An acidic, aromatic β-sheet surface poses a double problem: a binder has to cover exposed rings while accommodating the carboxylates and backbone groups beside them. The target here, a DUF4377 domain-containing protein from Bacteroidota, presented such a site to an antibody Fv. All structures and outcomes were computed, so the verdicts describe predicted interface quality, untested by experiment.

Target sequence: MKTLITLFTLLSFVFVKDQETLSIKATFFGHEEGFYYFTDFNDNSFFFEGVEAAAKEKFDLTKKSFIGKKFNITYKIETTKGEYGEEYYASIIVDLVMLE

Starting design: VH: EVQLVESGGGLVQPGGSLRLSCEASEITLKRYINNWVRQAPGKGLEWVSIIFGSKNTNYADSVKGRFTISRDNSKNTMYLQMNSLRAEDTAVYYCARSLKNSSPGFWGQGTLVTVSS VL: QSVLTQPPSVSAAPGQKVTISCSGSSSNFGLTLFSWYQQLPGTAPKLLIYDDFRRLSGIPDRFSGSKSGTSATLGITGLQTGDEADYYCGTGRVGTLNLVFGGGTKLTVL

Structure prediction before any mutation:
Amino acid sequence: MKTLITLFTLLSFVFVKDQETLSIKATFFGHEEGFYYFTDFNDNSFFFEGVEAAAKEKFDLTKKSFIGKKFNITYKIETTKGEYGEEYYASIIVDLVMLE
Amino acid sequence: EVQLVESGGGLVQPGGSLRLSCEASEITLKRYINNWVRQAPGKGLEWVSIIFGSKNTNYADSVKGRFTISRDNSKNTMYLQMNSLRAEDTAVYYCARSLKNSSPGFWGQGTLVTVSS
Amino acid sequence: QSVLTQPPSVSAAPGQKVTISCSGSSSNFGLTLFSWYQQLPGTAPKLLIYDDFRRLSGIPDRFSGSKSGTSATLGITGLQTGDEADYYCGTGRVGTLNLVFGGGTKLTVL
Repeated sequence: MKTLITLFTLLSFVFVKDQETLSIKATFFGHEEGFYYFTDFNDNSFFFEGVEAAAKEKFDLTKKSFIGKKFNITYKIETTKGEYGEEYYASIIVDLVMLE
Repeated sequence: EVQLVESGGGLVQPGGSLRLSCEASEITLKRYINNWVRQAPGKGLEWVSIIFGSKNTNYADSVKGRFTISRDNSKNTMYLQMNSLRAEDTAVYYCARSLKNSSPGFWGQGTLVTVSS
Repeated sequence: QSVLTQPPSVSAAPGQKVTISCSGSSSNFGLTLFSWYQQLPGTAPKLLIYDDFRRLSGIPDRFSGSKSGTSATLGITGLQTGDEADYYCGTGRVGTLNLVFGGGTKLTVL
């Protein structure tokens, strides 16, 4: 009984920790007021509303020196709230790997 | 009262230029996505251009290379520079500011651009 | 020419329910979200629904949105004569600077 409960708890942590993420490769274009702008290699424009602490520690994208650098961007889509309390979907960077 | 007010529309000959302005009051354009959307007489909505921040822009294929979107945050105003105008550019041009997301939630009343000989 | 397909028109009597469909291409760029706009005659478009199902503040709850697969649906219950308008769907991918409108649907309230 305890072993089955422990295994179920571990599987629950794995699912919570491994929330669905998406990945793109793109060039960093700039940061303004907490938004991070990228352009992929097909000229599509992306913006992200935030960067999780682990990715922020790897690369501080508020610095202009990263403009023009290429990244593999791992991100998640989460529900957040606007200034009037309305819910909406936002893209949040969870990991960054600089390319060449 | 929240308002977006377009101006600069009018009659222009093919090949001519116009500059549209959209002045916002009671809401800020800075830190939000701003759009130009047009509607030809009797037709549907057509997205034209989008700007986020000072440099992040995109354009419909039909206007790339001819139209330039820009924003002046000190005047809380967005612009659309339209060059090499064609008859097919005839439309009411709306400015629109997004909500916190990308959906345009605030719309102006539009300004008419007529491109005719 | 629109990437999103809507019926050109729909009609229903006052007090009834109507739905308006919006069908996209099979193209998938991650999370694609639908929005819905009302355009009353002679006026600018007005956002009703964003992020598939979220009602903008001040929009009556008789307006609803849903998504299934690559299709979105606007539902209007308790139909009123003042709902007679053109309705547009729009799509964008979360976190992109892209916006596409459907061709529009004229709602007639008979």

Binder residues carry H: for the heavy chain or L: for the light chain, and target residues have no prefix. Numbering is sequential along each chain.

## Variant 1: CDR-L1

L:L33V outperformed the starting design in silico and was carried forward. Leucine and valine both rested against Y89, so the contacts did not explain the gain. The shorter, less flexible valine may have met the ring more economically.

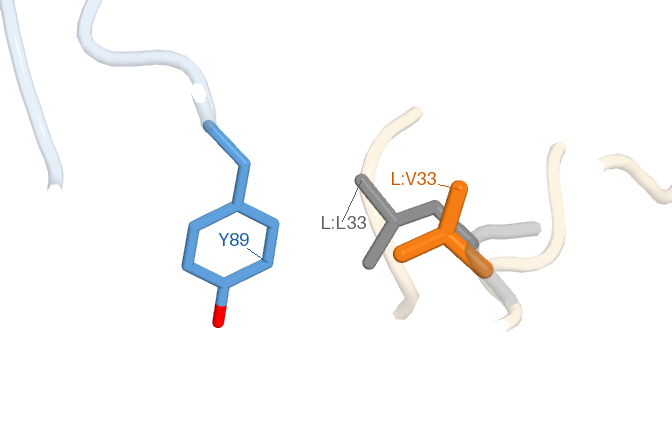
L:L33V beside Y89, with the old side chain gray, the new one orange and the target blue. Only one of the repeated predictions is pictured each time, with dashes for its possible hydrogen bonds; the description keeps to bonds found in a majority of the models.

## Variant 2: CDR-L1 and CDR-L3

The reversion L:V33L, paired with L:G95T, underperformed the best design so far in silico and was dropped. Leucine still met Y89. Threonine kept glycine's backbone hydrogen bond with F47 and reached Y75, but nearby L:L97 lost its backbone bond and packing with S45. The reversion alone could have accounted for the decline.

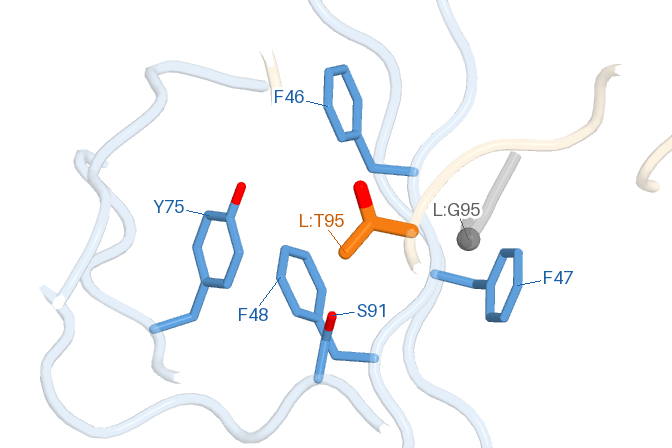
L:G95T among F46, F47, F48, Y75 and S91.

## Variant 3: Two methionines

With H:F52M and L:L97M, the variant outperformed the best design so far in silico, and both were kept. H:M52 covered F35, Y37 and F47 as phenylalanine had. L:M97 still lay against S45 and F47, though without the backbone bond to S45. Elsewhere, H:R71 replaced H:K30 as the salt-bridge partner of E33, and L:R93 met F46. Flexible, polarizable methionine may have suited these rings, but neither substitution was tested alone.

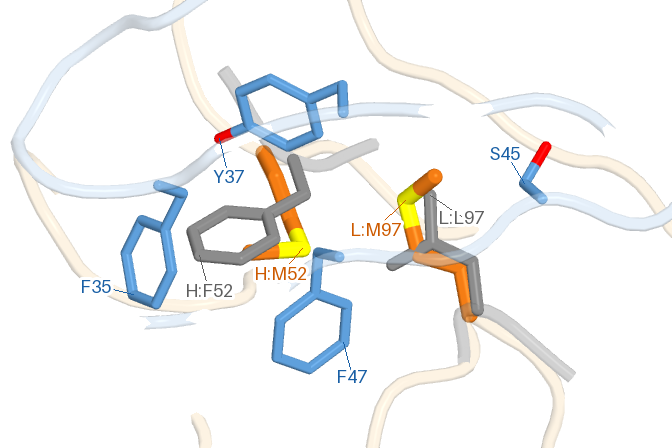
H:F52M and L:L97M with F35, Y37, S45 and F47.

## Variant 4: CDR-H2 and CDR-L2

H:G53D with L:F53Y underperformed by a wide margin in silico and was discarded. Where glycine had hardly touched the target, aspartate hydrogen-bonded to Y37 but pressed its negative charge against E32, and neighboring H:S54 lost its hydrogen bonds to that glutamate. Either light-chain ring only grazed Y89, making repulsion the likelier cause.

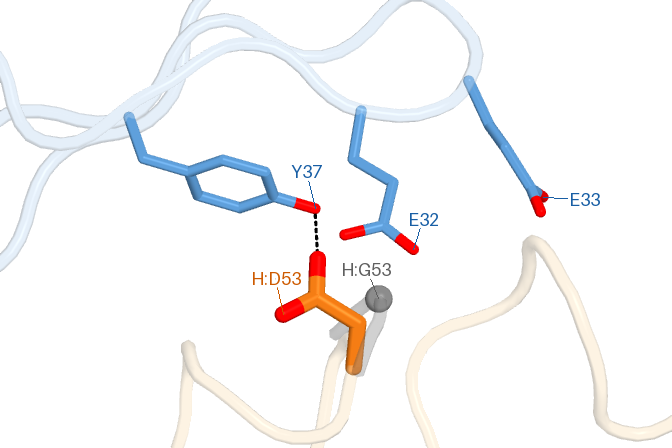
H:G53D near E32, E33 and Y37.

## Variant 5: CDR-L3

L:T96H performed on a par with the best design so far in silico and was not adopted. Histidine leaned on F46 as threonine had, while L:R93 lost contact with that ring. The larger side chain found no new partner.

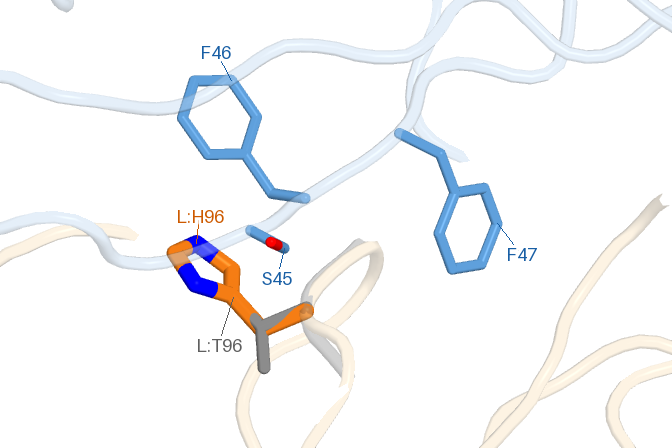
L:T96H alongside S45, F46 and F47.

## Variant 6: CDR-H2 and CDR-H3

Together, H:N56Y and H:N101H outperformed the best design so far in silico and were retained. H:N56 had touched only Y37 in that design, whereas tyrosine spread across F29, G30, E32 and Y37. H:H101 preserved the contact with Y88. H:L99 reached Y84 and L:M97 regained its backbone bond to S45, although CDR-H1 gave up contacts with E33, E83 and F47. The tyrosine's broader coverage was a plausible, though not isolated, source of the gain.

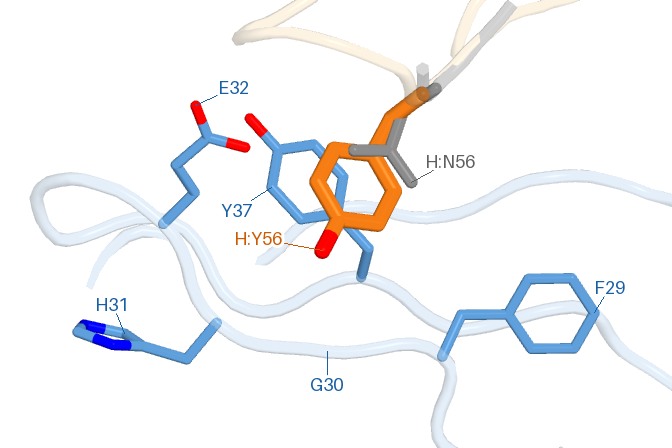
H:N56Y with F29, G30, H31, E32 and Y37.

## Variant 7: CDR-H1

H:R31K left performance in silico essentially unchanged, and arginine stayed. It had rested on E33, while lysine made no lasting contact, suggesting that this interaction contributed little.

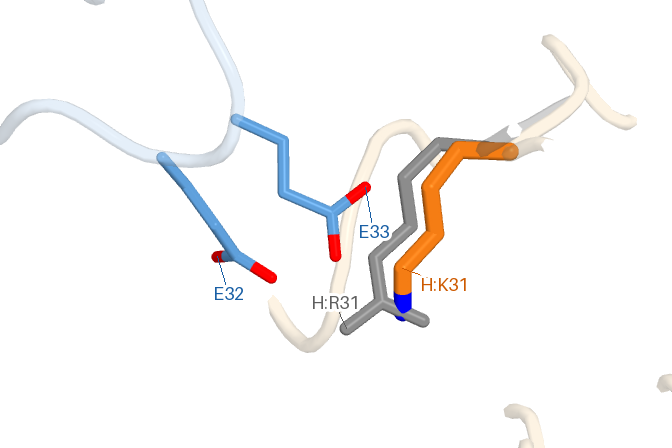
H:R31K near E32 and E33.

## Variant 8: CDR-L1 and CDR-L2

The combination of L:G30M and L:R54H underperformed in silico and was set aside. Methionine, like glycine, only brushed the target. Histidine still touched E87 but lacked arginine's salt bridge to it and hydrogen bond to T79, probably because it was shorter and largely uncharged. L:L31 also traded Y89 for L22, so CDR-L1 may have shared the cost.

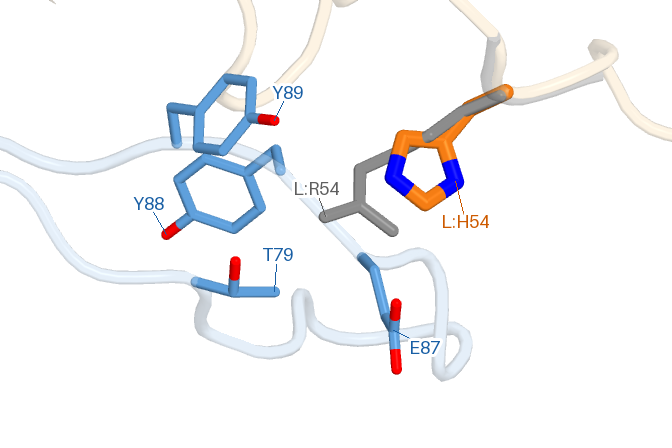
L:R54H with T79, E87, Y88 and Y89.

## Variant 9: CDR-H2 and CDR-L3

In silico, H:Y56R plus L:R93L underperformed the best design so far, which stood. H:R56 kept the Y37 contact and hydrogen-bonded to the F29 backbone, but surrendered tyrosine's packing over F29, G30 and E32. L:L93 did not maintain arginine's contact with F46. Either loss of coverage could have mattered.

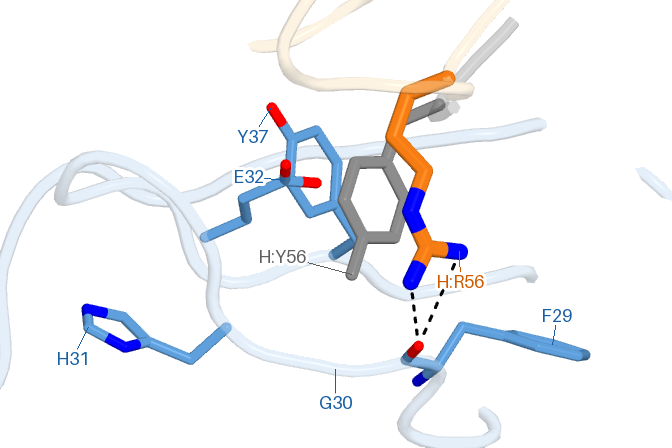
H:Y56R beside F29, G30, H31, E32 and Y37.

## Variant 10: CDR-H1 and CDR-L3

H:R31E and L:G95S roughly matched the best design so far in silico, and neither was kept. Glutamate lost arginine's contact with E33. Serine preserved the backbone bond to F47, packed against that residue and hydrogen-bonded to S91, while its neighbors lost contact with A90 and F46. These gains and losses may have been minor or may have canceled out.

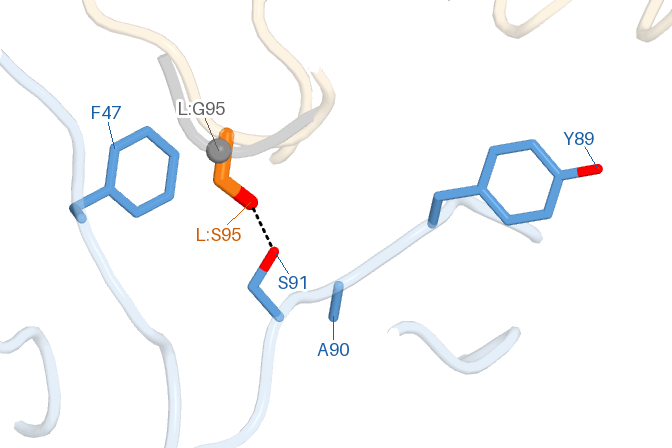
L:G95S among F47, Y89, A90 and S91.

## Variant 11: CDR-L2

The single substitution L:D51W underperformed severely in silico and was rejected. Aspartate had touched Y89 and hydrogen-bonded to its backbone. Tryptophan covered E87, Y88 and Y89 but forfeited that bond, and the bond from L:R54 to T79 disappeared along with packing on Y84 and A90. Added bulk apparently could not replace a well-placed polar group.

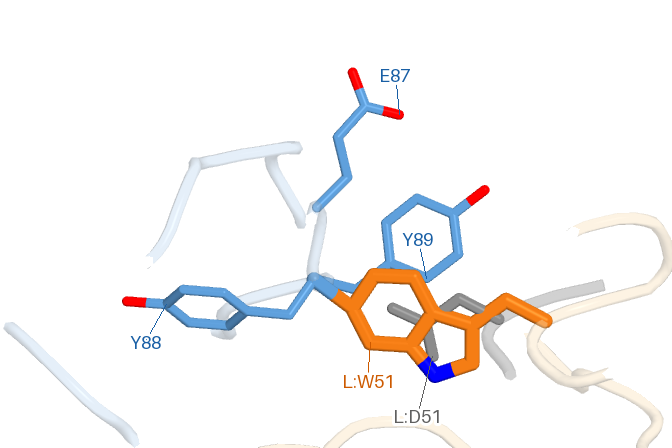
L:D51W against E87, Y88 and Y89.

## Variant 12: CDR-H3 and the framework

Pairing H:L99I with L:Y50S gave a variant that underperformed in silico and went no further. Isoleucine met Y84 just as leucine had. Serine, however, reproduced neither tyrosine's hydrogen bond to the E87 backbone nor its packing on Y88. L:D51 and L:R54 also lost their bonds to Y89 and T79, suggesting that the framework tyrosine supported its neighbors.

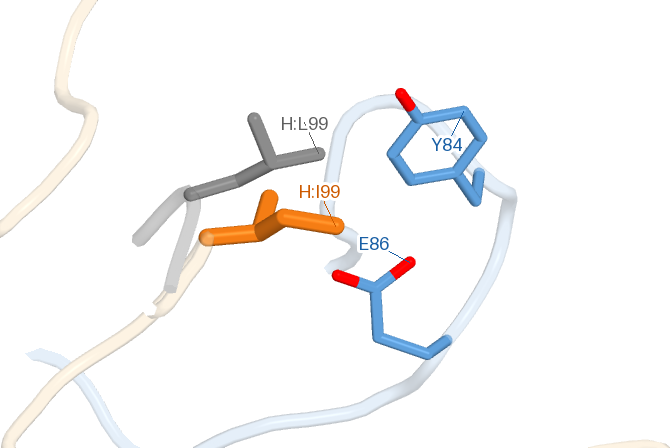
H:L99I near Y84 and E86.

## Variant 13: Two basic side chains

H:Y56R combined with L:R54K greatly underperformed in silico, and both were dropped. Arginine exchanged tyrosine's broad coverage for hydrogen bonds to T39, S45 and the F38 backbone, retaining Y37, while L:M97 lost its bond to S45. Lysine kept the positive charge of L:R54 but neither its E87 salt bridge nor its T79 bond. The steeper decline than in variant 9 hinted that the reach and shape of L:R54 mattered, although H:R56 also sat differently here.

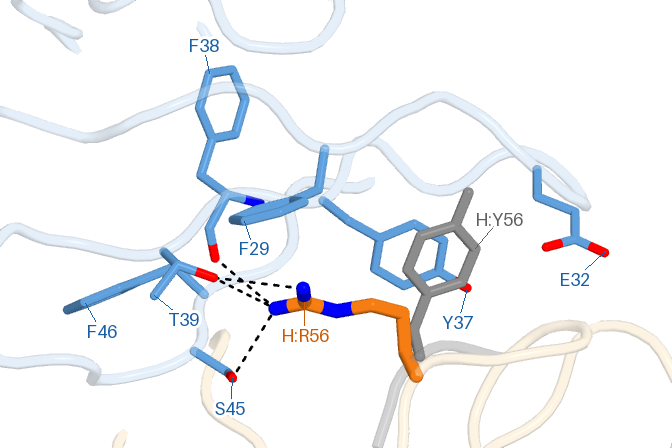
H:Y56R with F29, E32, Y37, F38, T39 and S45.

## Variant 14: CDR-H1 and CDR-L1

Performance in silico held steady with H:R31S and L:G30V, which were not carried forward. Serine only skimmed E33, again suggesting that arginine's contact was dispensable. Valine found no stable partner where glycine had grazed the surface, and adjacent L:L31 shifted from I77 and Y89 to L22.

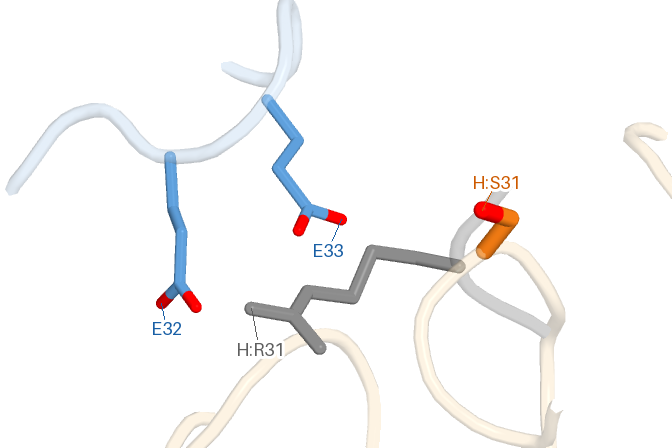
H:R31S beside E32 and E33.

## Variant 15: Histidine and arginine

The variant bearing H:K30H and L:G95R underperformed heavily in silico and was discarded. Neither heavy-chain residue engaged the target appreciably. L:R95 kept the backbone bond to F47, packed among F47, F48, Y75 and S91, and hydrogen-bonded to Y75, while L:V94 lost I77. Crowding a large, charged group among these rings probably cost more than its contacts returned.

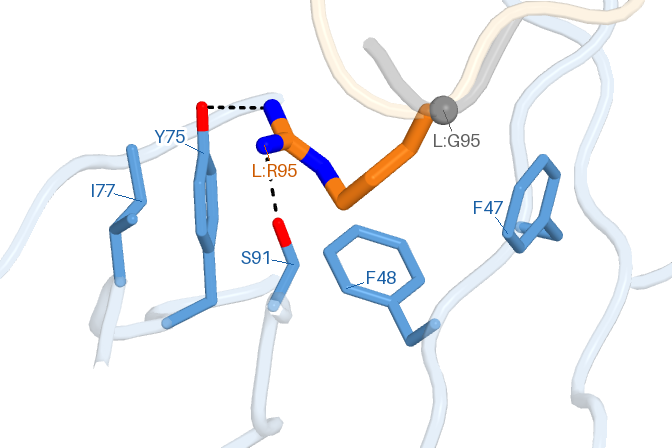
L:G95R among F47, F48, Y75, I77 and S91.

## Variant 16: CDR-H2 and the framework

H:S54T with L:Y50E underperformed the best design so far in silico and was not retained. Threonine preserved serine's hydrogen bonds to E32 and added packing there. Glutamate lost tyrosine's contacts with E87 and Y88, and L:R54 again released T79. As in variant 12, removal of the tyrosine was the likelier cause.

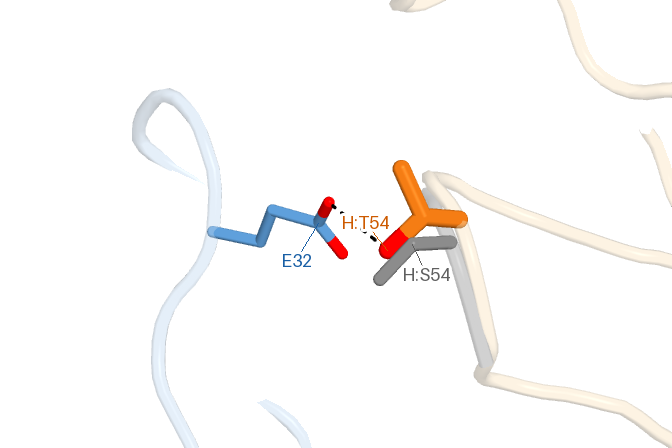
H:S54T next to E32.

## What the predictions favored

The best design overall was variant 6, which carried H:F52M, H:N56Y, H:N101H, L:L33V and L:L97M. It far outperformed the starting design in silico, and its interface was predicted with confidence.

Final design: VH: EVQLVESGGGLVQPGGSLRLSCEASEITLKRYINNWVRQAPGKGLEWVSIIMGSKYTNYADSVKGRFTISRDNSKNTMYLQMNSLRAEDTAVYYCARSLKHSSPGFWGQGTLVTVSS VL: QSVLTQPPSVSAAPGQKVTISCSGSSSNFGLTVFSWYQQLPGTAPKLLIYDDFRRLSGIPDRFSGSKSGTSATLGITGLQTGDEADYYCGTGRVGTMNLVFGGGTKLTVL

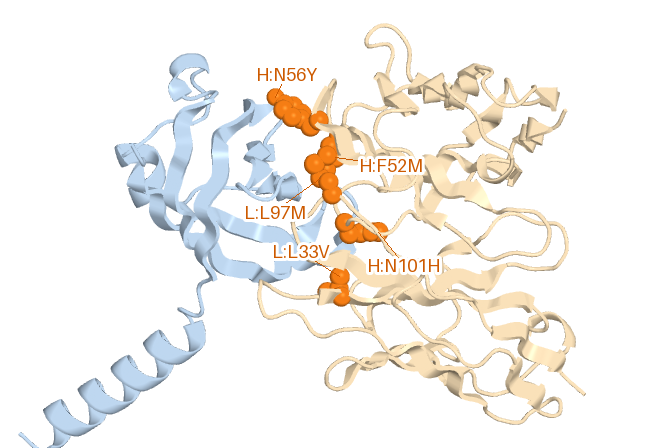
The final complex, with the target pale blue, the binder pale orange and the substituted side chains as orange spheres.

The predictions favored covering the target's rings with fitted side chains: methionines at H:52 and L:97 around F47, tyrosine at H:56 across F29 and Y37, histidine at H:101 against Y88, and compact valine at L:33 on Y89. Only the valine's benefit was shown in isolation.

They also favored precise polar contacts. L:Y50, L:D51 and L:R54 held the strand from E87 to Y89, a hydroxyl at H:54 engaged E32, and the backbones of L:G95 and L:M97 paired with F47 and S45. L:95 accommodated glycine or serine, while H:31 tolerated either charge or none.

The changes to avoid, mostly inferred from paired substitutions, were a carboxylate at H:53 beside E32, bulk at L:51 or L:95, arginine at H:56, and replacement of L:Y50 or L:R54. At this site, extra modeled contacts did not compensate for disrupted hydrogen bonds or a poorly placed charge.